# Substitutions in a minibinder against an LPP20-like protein

The target is the lipoprotein LPP20-like domain-containing protein from a Crocinitomicaceae bacterium.

Target sequence: MKSIKTLLIASTAIALTACNSTAPVQQSNLPEWVMMPKVENGITATECVASSNSFGIDRNMATANARVAIARQIQLKVSALDKTYRDRVDADADKKTGATFSSVSRQLTDMSLTGSQMVRSDIITIEGTPHMCVQVTLNPNKTDALLDKIIAESGRKVSANEDAVLREEFKAYKAQEELDRALYGERLTTGD

Starting binder sequence: DFAFRYVEKRLKRAGKKLAKMGNSKEERRLKREARRLFRAYLKADRDLDVDRAYKVIKRIYERLNKLEQQIAQQKQRRRRQ

Predicted complex (target, then binder):
């Protein structure tokens, strides 16, 4: 409705807008680094915990939670690569390929616990209560180098052709971002 | 991940509030929107592409903010009756 001009007539309503911190609007405008954390070519996660009486405990807890979230993201990326590899490589693809991706997943998960860094922290008000929010990032250079090292140490048996296929499939996987409409439109079985 | 858990919590909360409301034309519209957002959430939550899932979650978050305001307005209207 044409509320702006009507609000000038209703001077009591001006008091509701004079204190921006009282508006639930902040709950609708959480920072992007909280709701959609991003880093170029790396892995990142943000976690928030309700503030307690101890800033340090809250920050440490949020940091630990964010490192766990990075580990989950690594597992998802490895699972996606494993699925793509099995879908594209000849049916003769065997147990060795599966074991290689499982070994890489475990080693990359361990890296998230030791190689990730807190890059941002702040107290964010969420639904009227303060939260300690922490963003943790796994450096892209360390991720690439460690993946290469883990593959080499695992006794990798991927040929040059198979490696090229995996890299192209990974790039194509990222290019599917424009398929958001299919994600919104599909019918779902509701889980709890 | 905080963003996913927060959106899920709010979607469930909205669904509970809507389940207690009637079935006027506006209330049916609100229920349809809540169901659409919940389906989109479930799809994003199981998406192997994390970046794509985050974009969907942020879009759901923005639409959920509007839905909650509309639910609150509809509840206010019913209390006056």
């Amino acid at each position: 409705m044409k509320s702006i001009k009507t609000l000038l007539i209703a001077s009591t309503a001006i008091a509701l807008t004079a204190c921006n911190s009282t508006a639930p609007v902040q709950q609708s405008n959480l920072p992007e680094w909280v709701m959609m954390p991003k880093v170029e070519n790396g892995i990142t996660a943000t976690e928030c915990v309700a503030s307690s009486n101890s800033f340090g405990i809250d920050r440490n807890m949020a940091t630990a939670n964010a490192r766990v979230a990075i580990a989950r993201q690594i597992q998802l990326k490895v699972s996606a690569l494993d699925k793509t590899y099995r879908d594209r490589v000849d049916a003769d693809a065997d147990k060795k390929t599966g074991a290689t991706f499982s070994s890489v997943s475990r080693q990359l998960t361990d890296m998230s616990l030791t190689g990730s860094q807190m890059v941002r922290s702040d107290i964010i008000t969420i639904e009227g209560t303060p939260h300690m929010c922490v963003q943790v990032t796994l450096n892209p250079n360390k991720t690439d180098a460690l993946l290469d090292k883990i593959i080499a140490e695992s006794g990798r048996k991927v040929s040059a052709n198979e490696d090229a296929v995996l890299r192209e499939e990974f790039k194509a996987y990222k290019a599917q971002e424009e398929l958001d409409r299919a994600l919104y439109g599909e019918r779902l079985t509701t889980g709890d | 991940d905080f963003a996913f858990r927060y959106v899920e919590k709010r979607l469930k909360r909205a669904g509970k509030k809507l389940a207690k409301m009637g079935n006027s034309k506006e209330e049916r519209r609100l229920k349809r929107e809540a169901r659409r957002l919940f389906r989109a959430y479930l799809k994003a939550d199981r998406d192997l592409d994390v970046d794509r899932a985050y974009k969907v979650i942020k879009r759901i978050y923005e639409r959920l903010n509007k839905l909650e305001q509309q639910i609150a307005q509809q509840k206010q209207r019913r209390r006056r009756q």

All structures and changes in binding described here are computed predictions, not measurements.

## Round 1

The binder receives p.Gly22Pro + p.Lys31Arg. Neither Gly22, in a loop, nor Lys31, in helix 2, has a lasting contact with the target. Does the pair cost any binding?

Prediction: No, binding holds about level, and the starting sequence remains the working design. The binder shifts position, but neither new residue engages the target, which probably explains the tolerance.

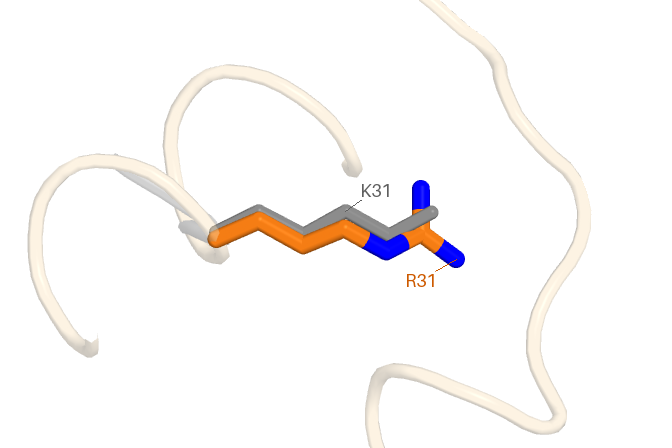
The p.Lys31Arg site, with the old binder overlaid on the new pose and no target residue nearby; close-ups show old side chains gray, new ones orange and target residues blue. Here and below, any dashes link polar atoms that lie close in one sampled model; the text goes by what most predictions agree on, which may be fewer bonds.

## Round 2

The substitutions are p.Phe2Val + p.Ile60Met. Binder Phe2, in helix 1, nestles against target Val34, Glu47, Cys48 and Ile126, with a backbone hydrogen bond to Glu47. Binder Ile60, in helix 3, makes no regular contact. Is binding preserved, improved or reduced?

Prediction: Greatly reduced, and the pair is dropped. The variant cannot be placed reliably on the target. Valine is probably too small to cover this largely nonpolar patch, though the methionine may contribute to the loss.

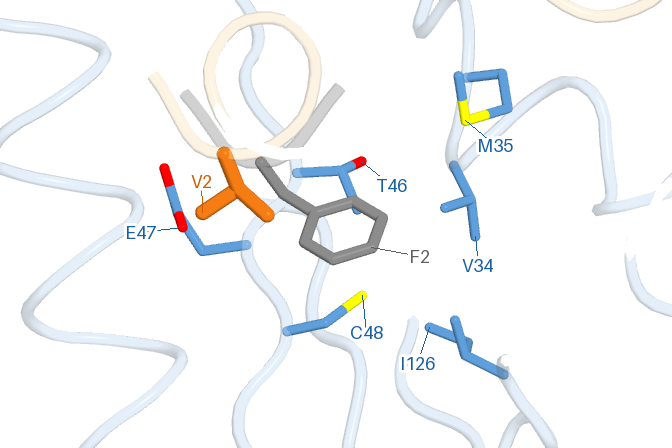
The p.Phe2Val site overlaid on the earlier pose, with target Val34, Glu47, Cys48 and Ile126.

## Round 3

In p.Phe2Trp + p.Ala40Gly, binder Phe2, with the contacts just described, changes along with Ala40, which sits in helix 2 without engaging the target. Does the binder hold on any differently?

Prediction: Yes, it holds on better, and this becomes the working design. In a shifted pose, Trp2 keeps the phenylalanine's contacts and also reaches target Leu30. The larger ring plausibly fills the patch more completely, although its effect is not separated from the glycine's.

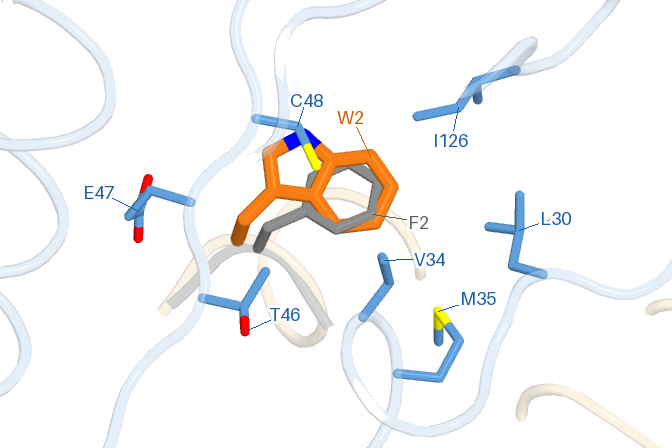
The p.Phe2Trp site among target Leu30, Val34, Glu47, Cys48 and Ile126.

## Round 4

On its own, p.Trp2Leu replaces the binder ring lying against target Leu30, Val34, Glu47, Cys48 and Ile126. Does it cost anything in binding?

Prediction: Yes, a great deal, so Trp2 stays. No dependable bound arrangement emerges. Leucine is hydrophobic too, so this result and the valine variant suggest that the site needs a broad aromatic surface.

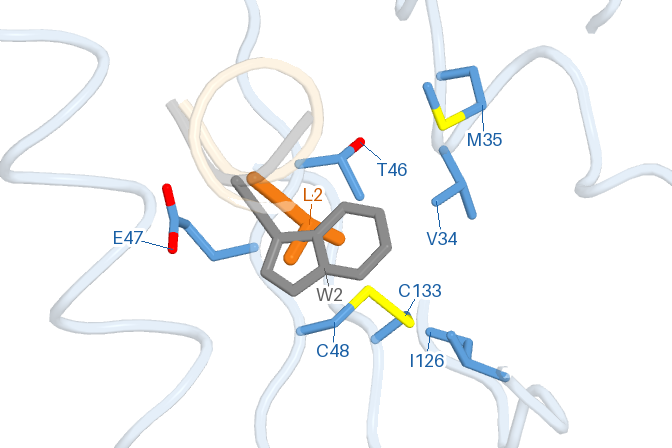
The p.Trp2Leu site overlaid on the earlier pose, with target Val34, Glu47, Cys48 and Ile126.

## Round 5

Next is p.Arg13Gln + p.Tyr61Pro. Binder Arg13, in helix 1, forms a salt bridge with target Glu127. Binder Tyr61, in helix 3, rests against target Leu30 and Met35 and hydrogen-bonds to the Leu30 backbone. Is binding preserved, improved or reduced?

Prediction: Sharply reduced, and neither substitution is kept. Gln13 only grazes target Glu127, and Pro61 only grazes target Met35. As the pose moves, binder Lys9 pairs with target Glu127, while binder Tyr6 loses its hydrogen bond there. The lost contacts could be responsible, as could proline's tendency to break helices.

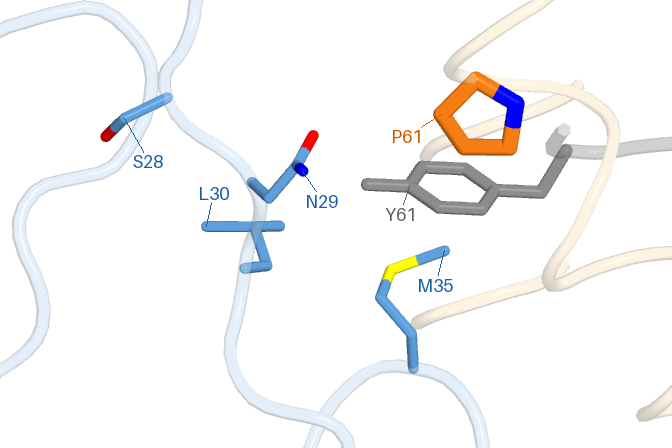
The p.Tyr61Pro site beside target Ser28, Asn29, Leu30 and Met35.

## Round 6

The pair p.Tyr54Trp + p.Lys55Val alters binder helix 3, where Tyr54 leans on target Met36 and Pro37 and binder Lys55 just brushes that methionine. Does this variant hold the target any differently?

Prediction: Yes, it loses much of its hold and is set aside. The binder repositions, with Trp54 touching target Met36 but no longer Pro37, and Val55 scarcely reaching target Tyr173. Tryptophan may fit this surface poorly, and branched valine may weaken the helix.

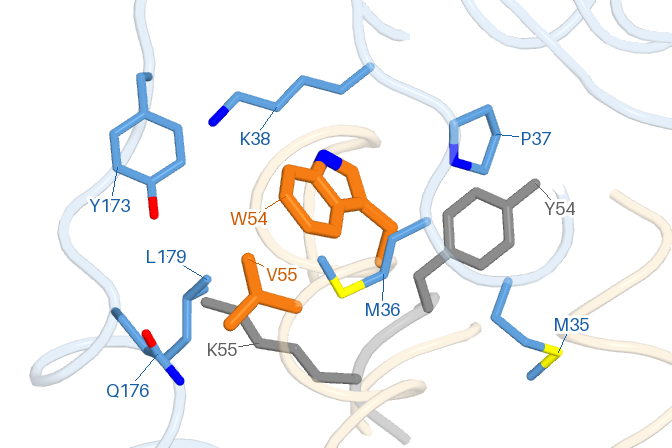
The p.Tyr54Trp + p.Lys55Val sites with target Met36, Pro37 and Tyr173.

## Round 7

In p.Leu48Tyr + p.Val50Lys, the binder exchanges loop residue Leu48, which skims target Leu76, and helix 3 residue Val50, which sits against target Gln73 and Leu76. Is there a cost in binding?

Prediction: Yes, binding weakens, and the working design stands. Tyr48 meets target Leu76, Lys77, Ala80 and Glu169. Lys50 keeps target Gln73 but leaves Leu76 and lies near the positive Arg72. In the altered pose, binder Asp45 pairs with that arginine, but binder Tyr6 leaves target Met35 and binder Tyr61 loses its hydrogen bond to target Leu30. Charge repulsion and these losses may outweigh the gains.

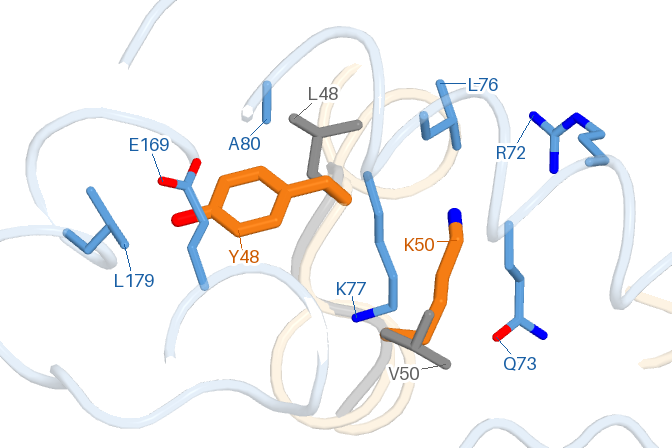
The p.Leu48Tyr + p.Val50Lys sites, old binder overlaid on the new pose, with target Arg72, Gln73, Leu76, Lys77 and Ala80.

## Round 8

The substitutions p.Asp49Asn + p.Ala53Ser fall in a binder loop and the adjoining helix 3. Neither original residue touches the target consistently. Is binding preserved, improved or reduced?

Prediction: Improved, and both enter the working design. The new residues make no lasting contact either, but the pose changes. Binder Asp51 now lies against target Tyr173 and hydrogen-bonds to its backbone, while binder Tyr6 leaves target Met35. The benefit appears indirect and cannot be assigned to either substitution.

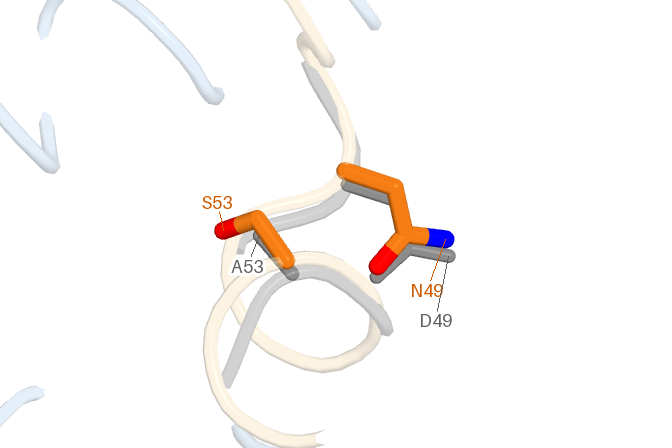
The p.Asp49Asn + p.Ala53Ser sites, with no target residue near enough to draw.

## Round 9

With p.Tyr54Ser, binder helix 3 has a small polar side chain in place of the ring against target Met36 and Pro37. Does the binder's hold change?

Prediction: Yes, it loosens, so Tyr54 is retained. Ser54 hardly reaches target Met36, and binder Asp51 no longer nestles against target Tyr173. Serine seems too short to cover the nonpolar surface that tyrosine spans.

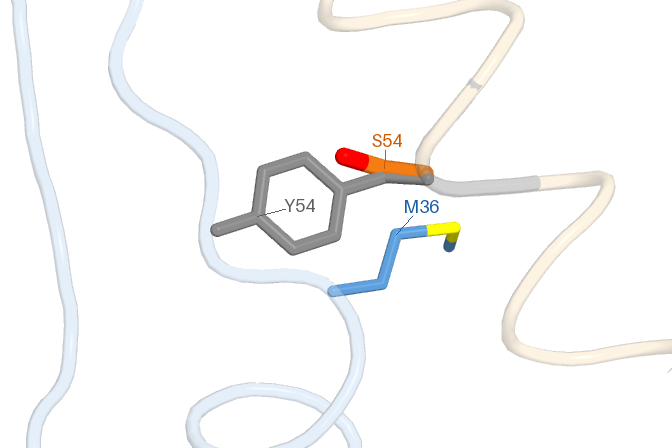
The p.Tyr54Ser site, old binder overlaid on the new pose, with target Met36.

## Round 10

The substitution p.Asn65Gln lengthens a binder helix 3 side chain that has no persistent target contact in the working design. Does it cost any binding?

Prediction: Yes, binding declines, and Asn65 stays. Gln65 gains a hydrogen bond to the backbone of target Gln27, so the contacts do not explain the decline.

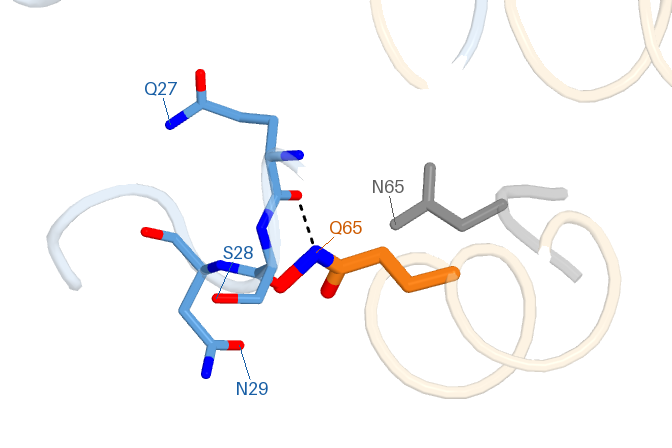
The p.Asn65Gln site near target Gln27, Ser28 and Asn29.

## Round 11

The next pair is p.Asp1Glu + p.Arg10Thr. At the binder's tip, Asp1 forms a salt bridge with target Arg72 but lies near the similarly charged Glu47. Binder Arg10, in helix 1, pairs with target Glu127. Is binding preserved, improved or reduced?

Prediction: Reduced, and the pair is not kept. Glu1 retains the bridge and adds contact with target Ala69, whereas Thr10 only skims target Glu127. The pose shifts, parting binder Leu48 from target Ala80. Losing the Arg10 salt bridge is a plausible cause, though it is not isolated.

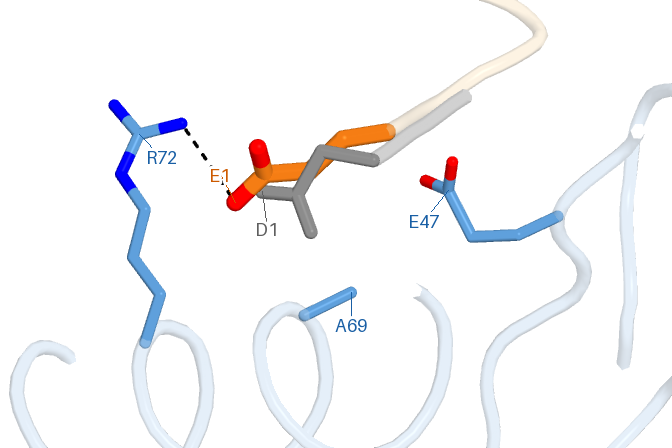
The p.Asp1Glu site with target Glu47, Ala69 and Arg72.

## Round 12

In binder helix 1, p.Arg5Lys + p.Arg10Glu replaces the arginines that form salt bridges with target Glu47 and Glu127, respectively. Does the variant hold on any differently?

Prediction: Yes, its hold is far weaker, and both arginines stay. The binder finds no convincing placement. Glu10 probably repels target Glu127, and lysine may not reproduce arginine's hydrogen bonding despite sharing its charge.

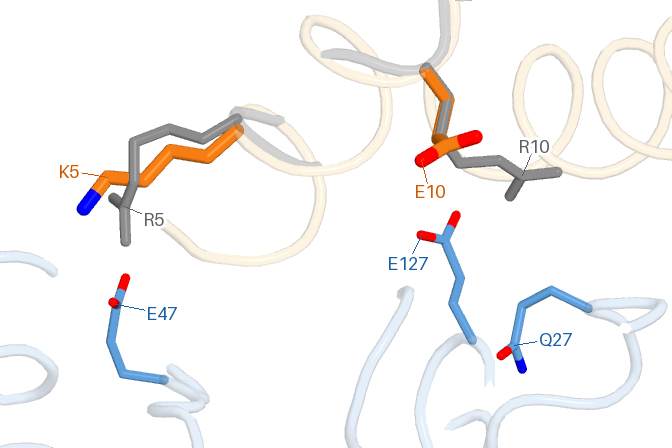
The p.Arg5Lys + p.Arg10Glu sites overlaid on the earlier pose, with target Gln27, Glu47 and Glu127.

## Round 13

The pair p.Asp1Glu + p.Asn65Leu changes binder Asp1, bridged to target Arg72 near Glu47, and binder Asn65, which lacks a regular partner. Is anything lost in binding?

Prediction: Yes, the loss is large, and the variant is discarded. Glu1 touches target Ala69 without the salt bridge, and Leu65 meets target Ser28. The displaced binder loses contacts from Leu48, Val50 and Asp51 to target Ala80, Leu76 and the Tyr173 backbone, respectively. This wider disruption may explain the drop, and either substitution could trigger it.

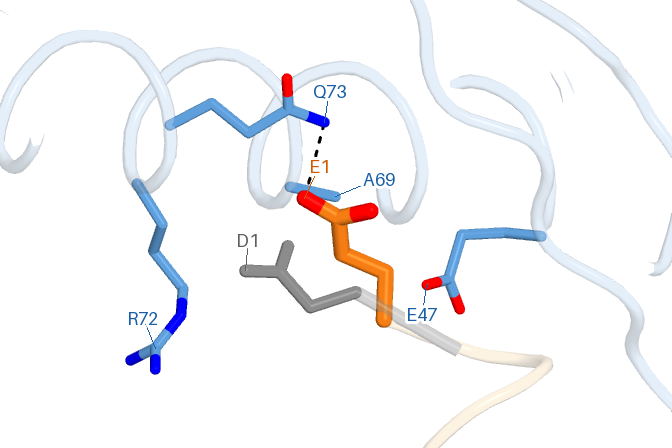
The p.Asp1Glu site with target Glu47, Ala69, Arg72 and Gln73.

## Round 14

With p.Arg5Ala + p.Arg13Asn, neutral residues replace binder helix 1 arginines paired with target Glu47 and Glu127. Is binding preserved, improved or reduced?

Prediction: Greatly reduced, leaving the working design unchanged. Neither new residue engages the target. As the pose moves, binder Arg10 also loses target Glu127, and binder Asp51 loses target Tyr173. The two salt bridges probably help orient the whole binder, though their separate shares are unknown.

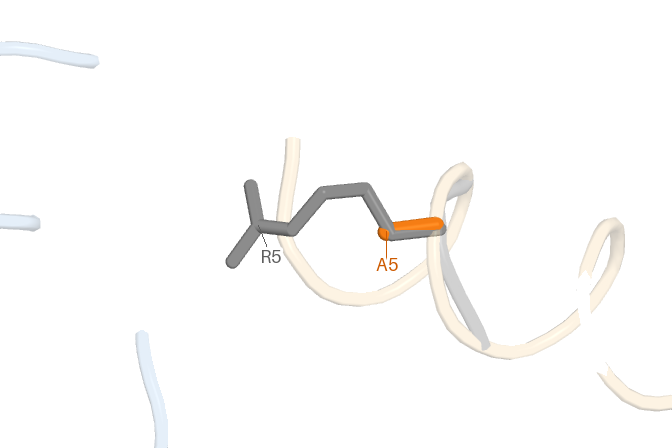
The p.Arg5Ala site, old binder overlaid on the new pose, with no target residue near enough to draw.

## Round 15

The pair p.Asp51Glu + p.Tyr54Thr lies in helix 3. Binder Asp51 touches target Ala172 and Tyr173, hydrogen-bonding to the latter's backbone, while binder Tyr54 covers target Met36 and Pro37. Does the binder hold on any differently?

Prediction: Not really; its hold is about the same, and the pair is not adopted. Glu51 forms a salt bridge with target Lys77, while Thr54 keeps target Met36 but loses Pro37. A gain and a loss may be cancelling.

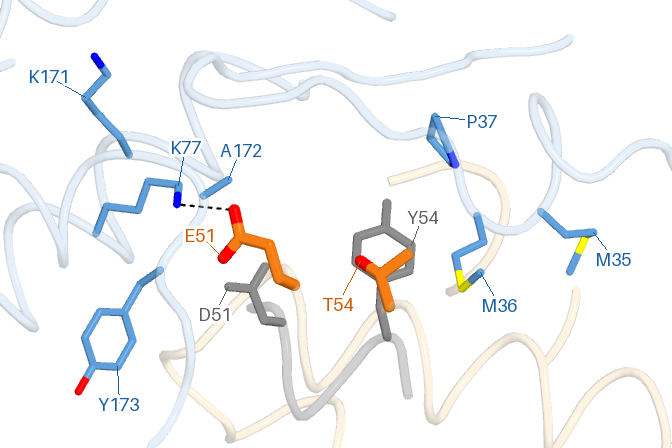
The p.Asp51Glu + p.Tyr54Thr sites with target Met36, Pro37, Lys77, Ala172 and Tyr173.

## Round 16

Now p.Asp51Glu comes alone, replacing the binder aspartate beside target Ala172 and Tyr173. Does it cost any binding?

Prediction: No, it gains binding and joins the working design. Glu51 gives up target Tyr173 but keeps Ala172 and forms a salt bridge with Lys77, probably thanks to its longer reach. The comparison suggests that p.Tyr54Thr masks this benefit in round 15.

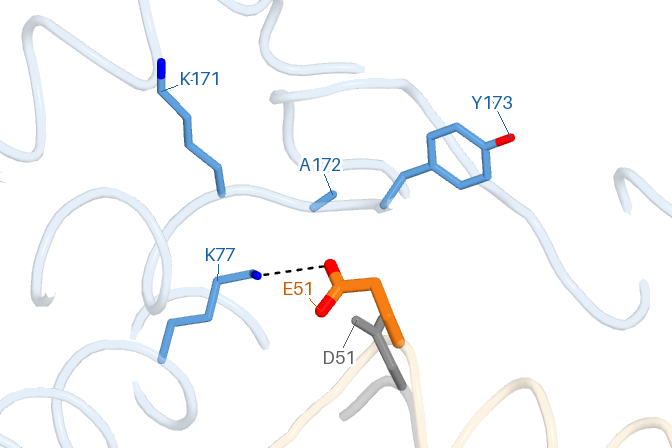
The p.Asp51Glu site with target Lys77, Lys171, Ala172 and Tyr173.

## What the predictions favor

The best design comes from round 16 and carries p.Phe2Trp + p.Ala40Gly + p.Asp49Asn + p.Asp51Glu + p.Ala53Ser. It is predicted to bind far better than the start, with a confidently modelled interface.

Final binder sequence: DWAFRYVEKRLKRAGKKLAKMGNSKEERRLKREARRLFRGYLKADRDLNVERSYKVIKRIYERLNKLEQQIAQQKQRRRRQ

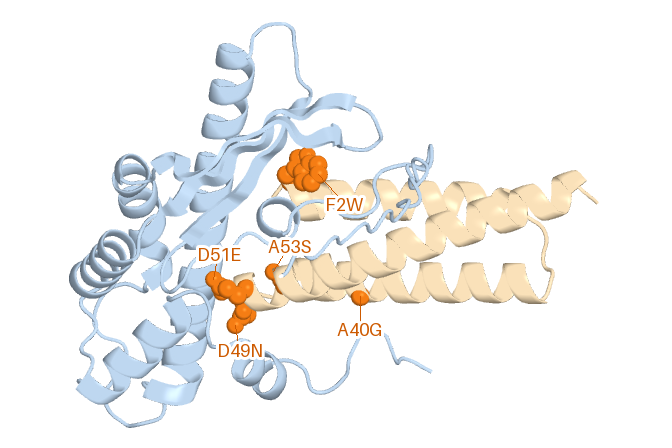
The final complex, with the target pale blue, the binder pale orange and side chains that differ from the start as orange spheres.

The predictions favor aromatic rings on the target's nonpolar patches. Binder position 2 suits a large ring, with tryptophan spanning target Leu30, Val34, Cys48 and Ile126. Binder Tyr54 covers both target Met36 and Pro37, which no tested replacement does. Binder Tyr61 against target Leu30 and Met35, and binder Val50 against target Leu76, also seem worth keeping, though that evidence comes from paired substitutions.

They also favor complementary charges: binder Arg5 facing target Glu47, binder Arg10 and Arg13 facing target Glu127, and binder Glu51 reaching target Lys77. Binder Asn49 and Ser53 help as a pair, apparently indirectly.

The predictions argue against aliphatic residues at binder position 2, replacing Tyr54 and lengthening Asn65. Paired substitutions also caution against removing the helix 1 arginines at the interface, glutamate at position 1, proline in helix 3 and positive charge near target Arg72. An added contact does not by itself mean better predicted binding.